Substitutions in a minibinder against a Chloroflexota DUF86 protein

The target was a DUF86 domain-containing protein from Chloroflexota.

Target sequence: MKPSTFDPILVHQILLNIAAAIEWIERRSQGIDSAEEFLTSDDGIDRLDGIAMMLIAIGENLKQLDSVAAIDLDHQFPDVDWKGAKGIRDFLSHHYFALDAEVIFDVCQNKIDGLKRAIDALLEQWPGDEGTP

Starting binder sequence: MKKKTYIERRYRVFKEYMEFLSETLSGFAEVYEKLDNPKVKKATLKDMKATIRLMERETKLFKEVL

In silico complex, binder last:
Amino acid sequence: MKPSTFDPILVHQILLNIAAAIEWIERRSQGIDSAEEFLTSDDGIDRLDGIAMMLIAIGENLKQLDSVAAIDLDHQFPDVDWKGAKGIRDFLSHHYFALDAEVIFDVCQNKIDGLKRAIDALLEQWPGDEGTP
Amino acid sequence: MKKKTYIERRYRVFKEYMEFLSETLSGFAEVYEKLDNPKVKKATLKDMKATIRLMERETKLFKEVL
């Protein structure tokens, strides 16, 4: 059952999308030392908004990964809050001006590195079209 | 609090996100063309549809800023 609904090429593409979003977040969060720093300049607000959008994209791609692959992410990578990552969209999309800079900063500071390591490990497990003609 | 500056700032974020979503959509389209299994092709189309939905929402939000 699991092998018949699982395609490494599709899984690899989903993982690539997540990895690209993580790289974007890392570049735009560099140099931000506090949640308040996001809010004190136009550049900070641009970074905050962009990071929020990329987090939403990550959550959607993680839901798609769940729908096409039976990977026990919670077991393999227990340090990552997979439920939180998948649910971030509902929080952010309802509170545009109340975007919690504290939540976004916490994700950038404390959570994105673990997510990146998990995605990099999964990409090594599922190389995709690099191994097929 | 200048309207023009606010719109220009929102445009830069919108443009960058739309570029990301466009690349995501292209990636899924390429996967769809490579695959033969109908169940997996259907899942890929579902992923493309979700990406299009994100693009639609962001476009609508940006139009409201204008």
């Amino acid at each position: 059952m699991k092998p018949s609904t699982f395609d490494p090429i599709l899984v690899h593409q989903i993982l690539l999308n997540i990895a690209a979003a993580i790289e974007w977040i890392e570049r735009r969060s560099q140099g931000i030392d506090s949640a308040e720093e996001f809010l004190t300049s136009d550049d900070g607000i641009d970074r905050l908004d962009g990071i929020a959008m990329m987090l939403i994209a990550i959550g959607e791609n993680l839901k798609q990964l769940d729908s096409v692959a039976a990977i026990d992410l919670d077991h393999q990578f227990p340090d990552v809050d997979w439920k939180g990552a998948k649910g971030i969209r509902d929080f952010l999309s309802h509170h545009y001006f109340a975007l919690d800079a504290e939540v976004i900063f916490d994700v950038c500071q404390n959570k994105i590195d673990g997510l990146k390591r998990a995605i990099d490990a999964l990409l090594e497990q599922w190389p995709g079209d690099e191994g097929t003609p | 609090m200048k309207k023009k500056t606010y719109i220009e700032r929102r445009y830069r974020v919108f443009k960058e996100y739309m570029e990301f979503l466009s690349e995501t959509l292209s990636g899924f389209a390429e996967v769809y063309e490579k695959l033969d299994n109908p169940k997996v092709k259907k899942a890929t189309l579902k992923d493309m549809k979700a990406t299009i939905r994100l693009m639609e929402r962001e476009t609508k939000l940006f139009k409201e800023v204008l």

All structures and binding changes described here were predicted by computation, and none was measured.

The first step was T24Q, in the binder's first helix, where threonine rested against target N17. The predicted effect was positive, and this design became the baseline. Glutamine kept the N17 contact and added a hydrogen bond to target N61, probably because its longer side chain brought an amide within reach.

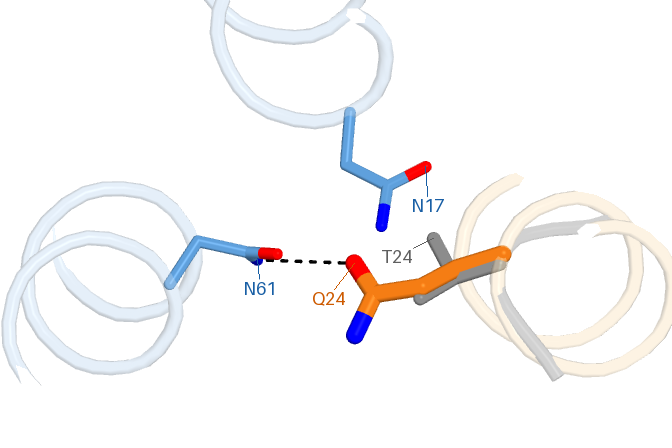
T24Q beside target N17 and N61, with the old side chain gray, the new one orange and target residues blue. Dashes in these pictures mark polar contacts in a single prediction; the text goes by what most predictions agree on, which may be fewer bonds.

The next step combined R10H and V31W. Binder R10 had formed a salt bridge with target D49, and V31 had lain against target I9, L10 and Q13. Predicted binding was far weaker, and the pair was dropped. The binder could not be placed reliably, so a lost charge pair and crowding by tryptophan were only possible explanations.

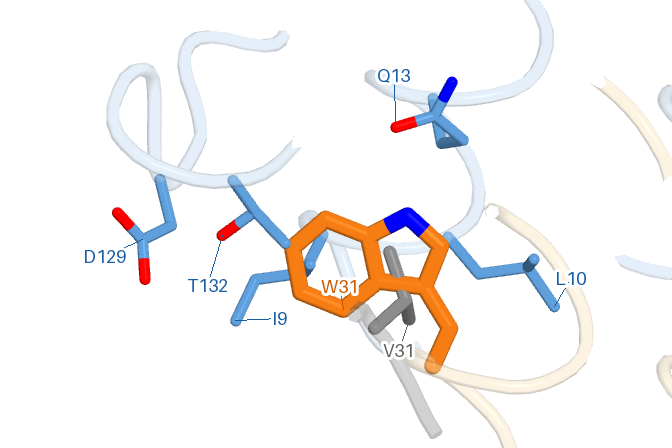
V31W with target I9, L10 and Q13.

Q24D and E58W replaced the glutamine that contacted target N17 and N61, and a second-helix glutamate touching target M53. This variant was a much poorer predicted binder and was discarded. No dependable bound arrangement emerged. Aspartate may have been too short to reach N61, or tryptophan too bulky beside M53.

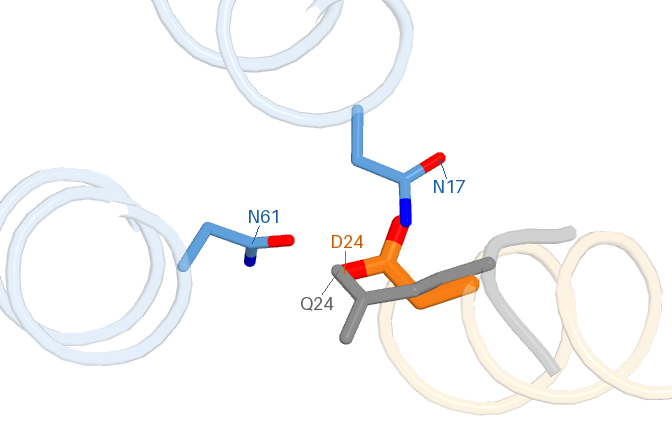
Q24D with target N17 and N61.

R9M and V13I altered the first helix, where R9 made a salt bridge with target D42 and V13 touched target D46 and M53. The pair was predicted to be highly damaging, and the baseline stood. Methionine lay against D42 and D46 but could not pair with their charges, a likely cost on this acidic surface. Isoleucine retained only the D46 contact.

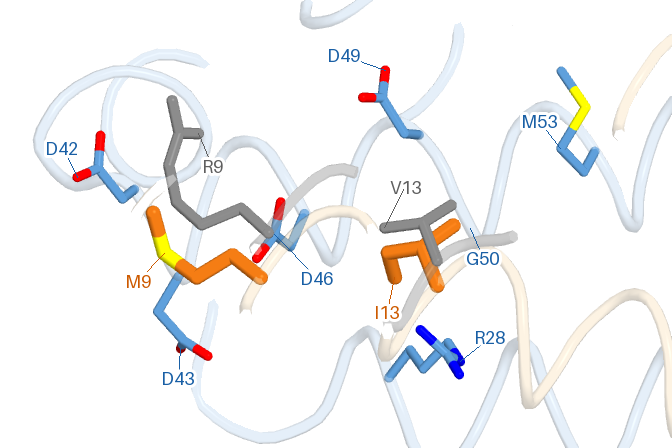
R9M and V13I with target D42, D46 and M53.

R12G removed a first-helix arginine that had no persistent target contact in the baseline. It was predicted to be tolerated, with binding about unchanged, and was not adopted. Glycine made no lasting contact either, suggesting that this side chain contributed little.

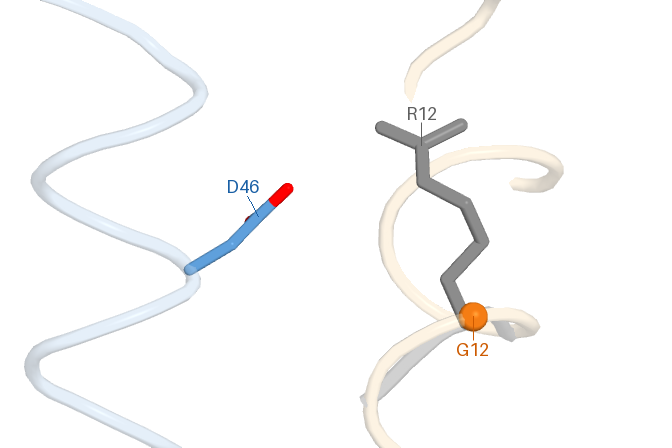
R12G near target D46.

Q24M was paired with L54Y, replacing the hydrogen-bond partner of target N61 and a second-helix leucine that grazed target I56 and R89. The design was predicted to bind more weakly and was set aside. Tyrosine formed a hydrogen bond with target E60, while methionine touched target N17 without bonding to N61. Salt bridges to target D42 and D49 also disappeared, as did the bond from binder Y17 to the target M53 backbone. These losses plausibly outweighed the gain.

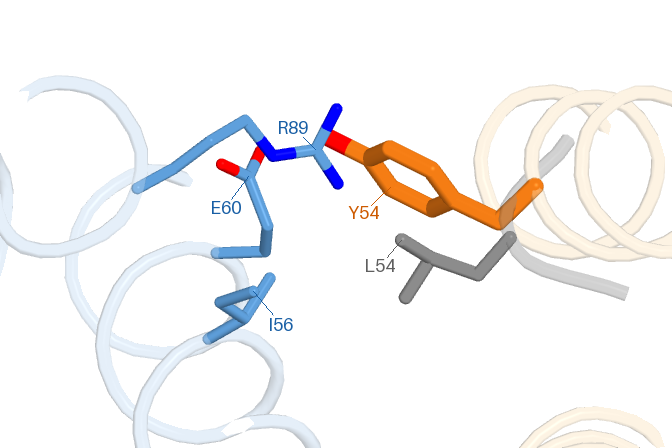
L54Y with target I56, E60 and R89.

V13L and A50G followed. V13 had contacted target D46 and M53, and A50, in the second helix, had brushed target Q64. Predicted binding was stronger, and both substitutions entered the baseline. The contacts did not explain the gain: leucine touched only D46, glycine had no regular partner, and binder Y17 lost its bond to the M53 backbone.

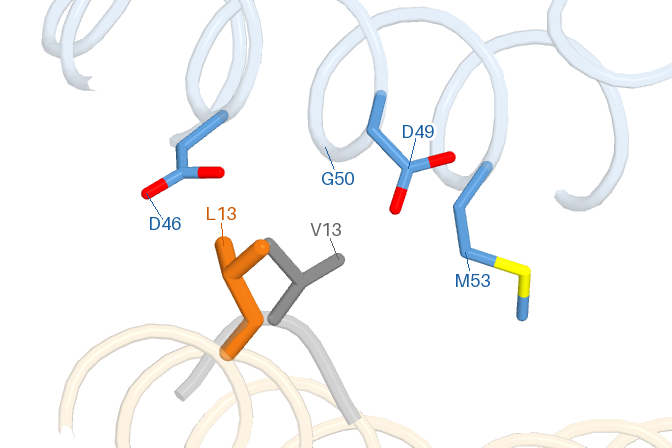
V13L with target D46, D49 and M53.

L35Y and D47Q changed a loop leucine that skimmed target D7 and a second-helix aspartate lying against target Q64. The predicted effect was strongly negative, and neither was kept. Tyrosine reached target I9, and glutamine spread across target L10, I14 and Q64. Although binder Y17 regained its backbone bond, binder V31 and T44 lost contact with L10, suggesting that the larger side chains disturbed the local fit.

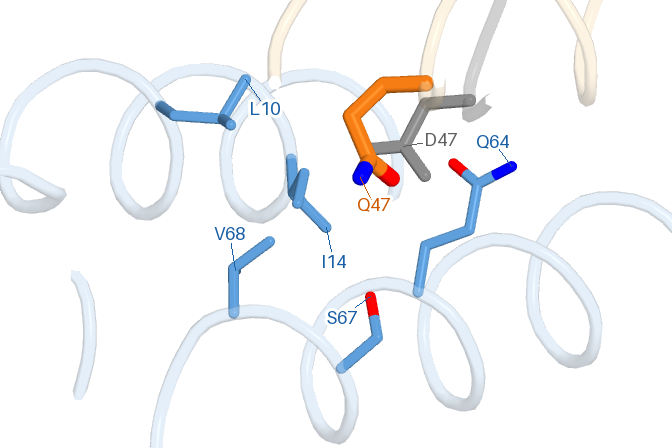
D47Q with target L10, I14 and Q64.

F28P replaced a first-helix phenylalanine seated against target L10, Q13 and I14. The variant was predicted to bind far more weakly and was rejected. Its position on the target was uncertain. Proline removed the aromatic surface and, lacking a backbone amide hydrogen, probably disrupted the helix as well.

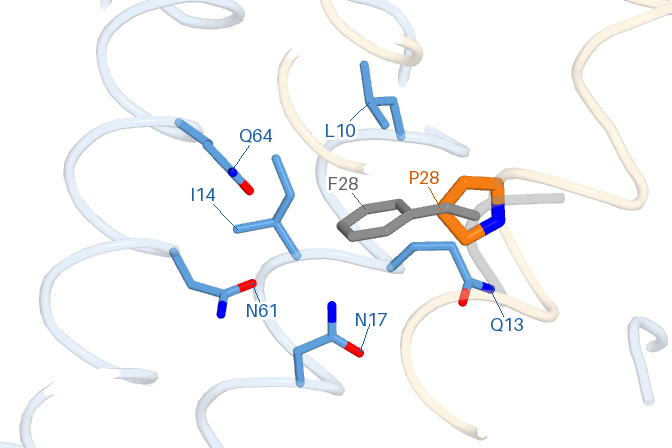
F28P with target L10, Q13 and I14.

F28Y and L35M changed the same ring together with the loop leucine at the edge of target D7. The result was a poorer predicted binder, leaving the baseline in place. Tyrosine preserved the ring's contacts and added hydrogen bonds to target N17, N61 and Q64, while methionine touched target D7 and I9. The added contacts did not account for the decline, although removing water from the hydroxyl may have cost more than its bonds returned.

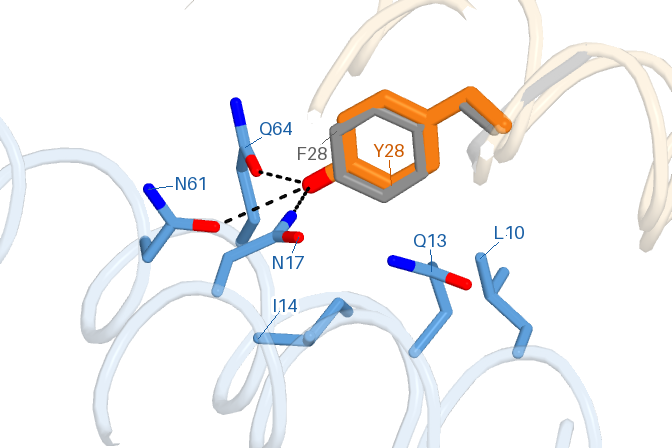
F28Y with target L10, Q13, I14, N17, N61 and Q64.

L35T and V40T placed threonines in the loop and second helix, where L35 had lightly touched target D7 and V40 had contacted target D7 and L10. The pair was predicted to be advantageous and was carried forward. T35 formed a hydrogen bond with D7, and T40 bonded to its backbone while keeping valine's contacts. Nearby, binder N37 gained a bond to the target T5 backbone, and binder K39 and A43 met target F6. Small hydroxyl-bearing side chains appeared to suit the polar groups of this target loop, though neither substitution was tested alone.

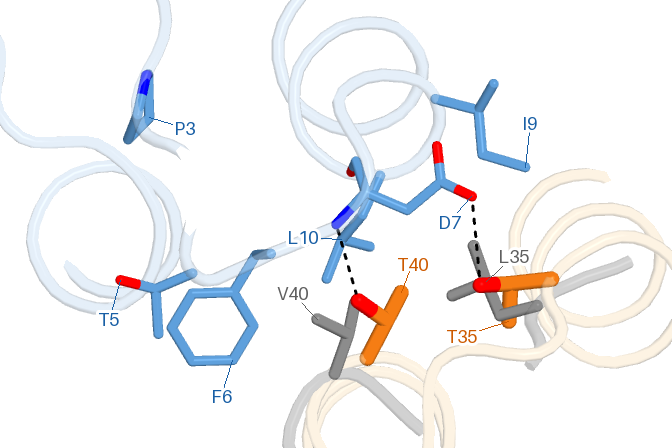
V40T and L35T with target T5, F6, D7 and L10.

D47A removed an aspartate that by then formed a hydrogen bond with target Q64. The design was predicted to bind more tightly and became the baseline. Alanine still touched Q64, binder L13 and Y17 engaged target M53, and binder L54 reached target A57 as binder F20 left it. A small neutral residue probably avoided the cost of partly burying a charge and let the helices settle.

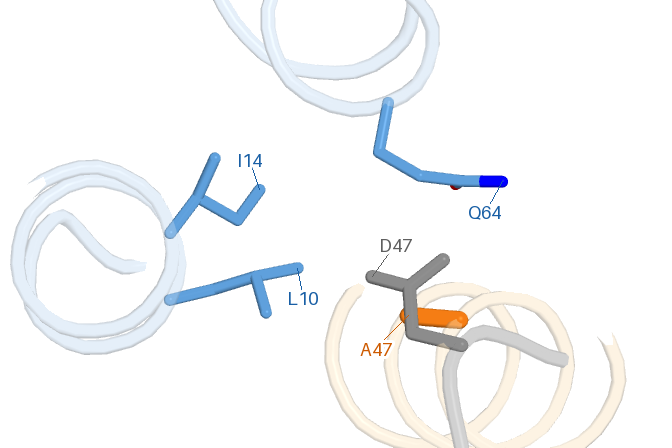
D47A with target L10, I14 and Q64.

E58L exchanged the glutamate beside target M53 for leucine. Predicted binding was weaker, so glutamate was retained. Leucine also touched M53, binder L54 shifted from target E60 to I56, and binder R10 gained a salt bridge with target D46. These mixed changes offered no clear explanation.

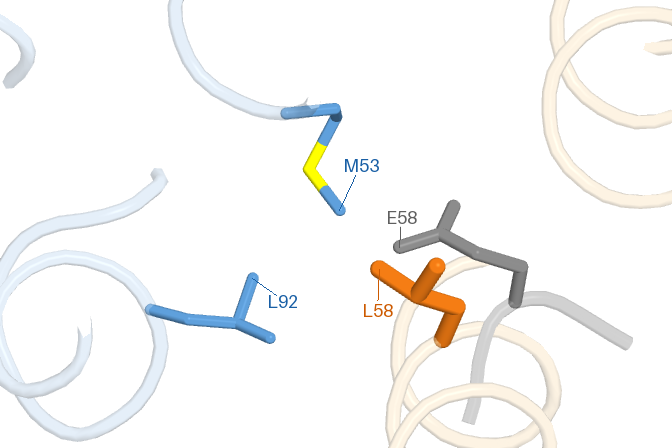
E58L with target M53 and L92.

K34L and A47K replaced a first-helix lysine in glancing contact with target I9 and D129, and the alanine against target Q64. The combination was predicted to be damaging and was not kept. Leucine only brushed I9, while the new lysine contacted target L10 and Q64. Binder Y17 lost its backbone bond, and binder L54 separated from target A57 and E60. As with glutamine, a long side chain at position 47 may have hindered close seating.

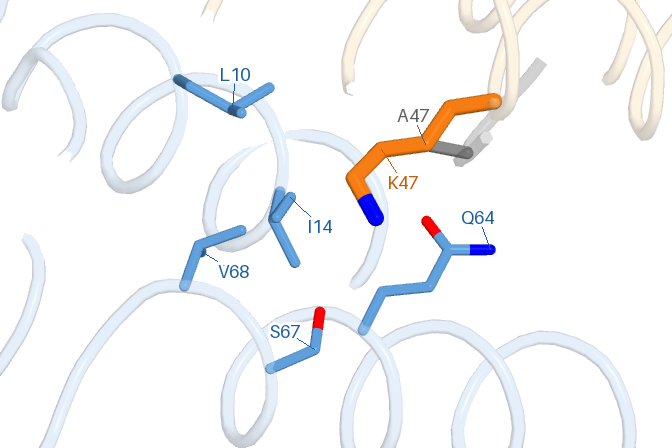
A47K with target L10, I14 and Q64.

K39E and L61K altered the second helix, where K39 touched target F6 and L61 had no consistent partner. The predicted effect was roughly neutral, and the baseline was unchanged. Glutamate contacted target T5 and F6, and lysine grazed target M53. The F6 contact therefore seemed to depend little on charge.

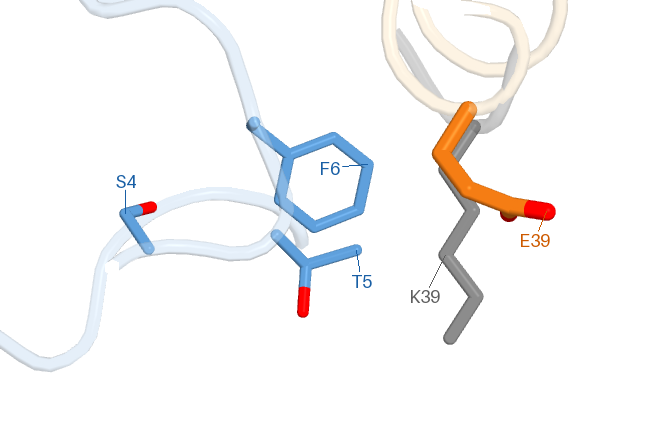
K39E with target S4, T5 and F6.

F28A and N37H removed the ring lying against target L10, Q13 and I14, and the loop asparagine bonded to the target T5 backbone. The predicted effect was negative, and both were discarded. Alanine scarcely reached Q13, and histidine lost the bond, only skimming target F6 and D7. Either loss could have explained the result.

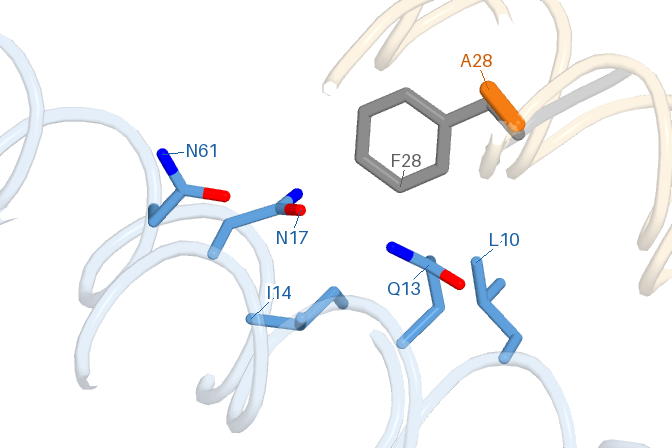
F28A with target L10, Q13 and I14.

The best design overall was the baseline established by D47A. It carried V13L, T24Q, L35T, V40T, D47A and A50G and was a far better predicted binder than the starting design, with a confidently modelled interface.

Final binder sequence: MKKKTYIERRYRLFKEYMEFLSEQLSGFAEVYEKTDNPKTKKATLKAMKGTIRLMERETKLFKEVL

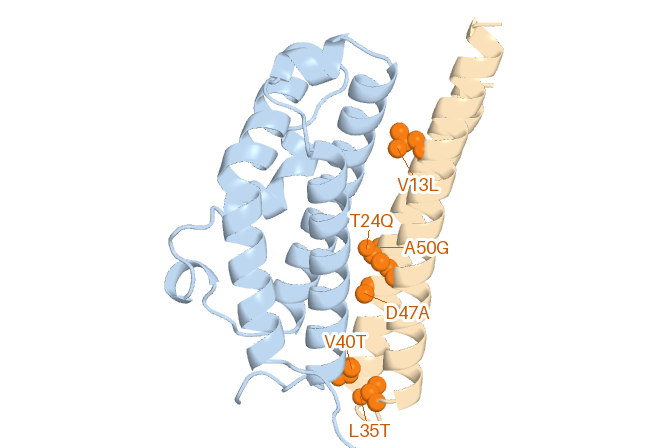
The final complex, with the target pale blue, the binder pale orange and side chains that differ from the start as orange spheres.

Overall, the predictions favored a first helix whose chemistry followed the target surface. Binder R9 and R10 paired with the target's acidic D42, D46 and D49, and binder E16 with target R28. Binder L13, Y17 and F20 covered the region around target M53 and M54, although E16, Y17 and F20 were never varied. Glutamine at position 24 supplied an amide that reached target N61, and phenylalanine at 28 and valine at 31 fitted the largely nonpolar patch around target L10.

In the loop and second helix, the predictions favored threonines at binder positions 35 and 40 beside target D7, asparagine at 37, alanine at 47, and glutamate over leucine at 58. They argued against proline at 28. With less certainty, because those substitutions came in pairs, they also disfavored other replacements of F28, loss of R9, R10 or Q24, and large side chains at 31, 35 or 47. Additional contacts alone did not reliably bring stronger predicted binding.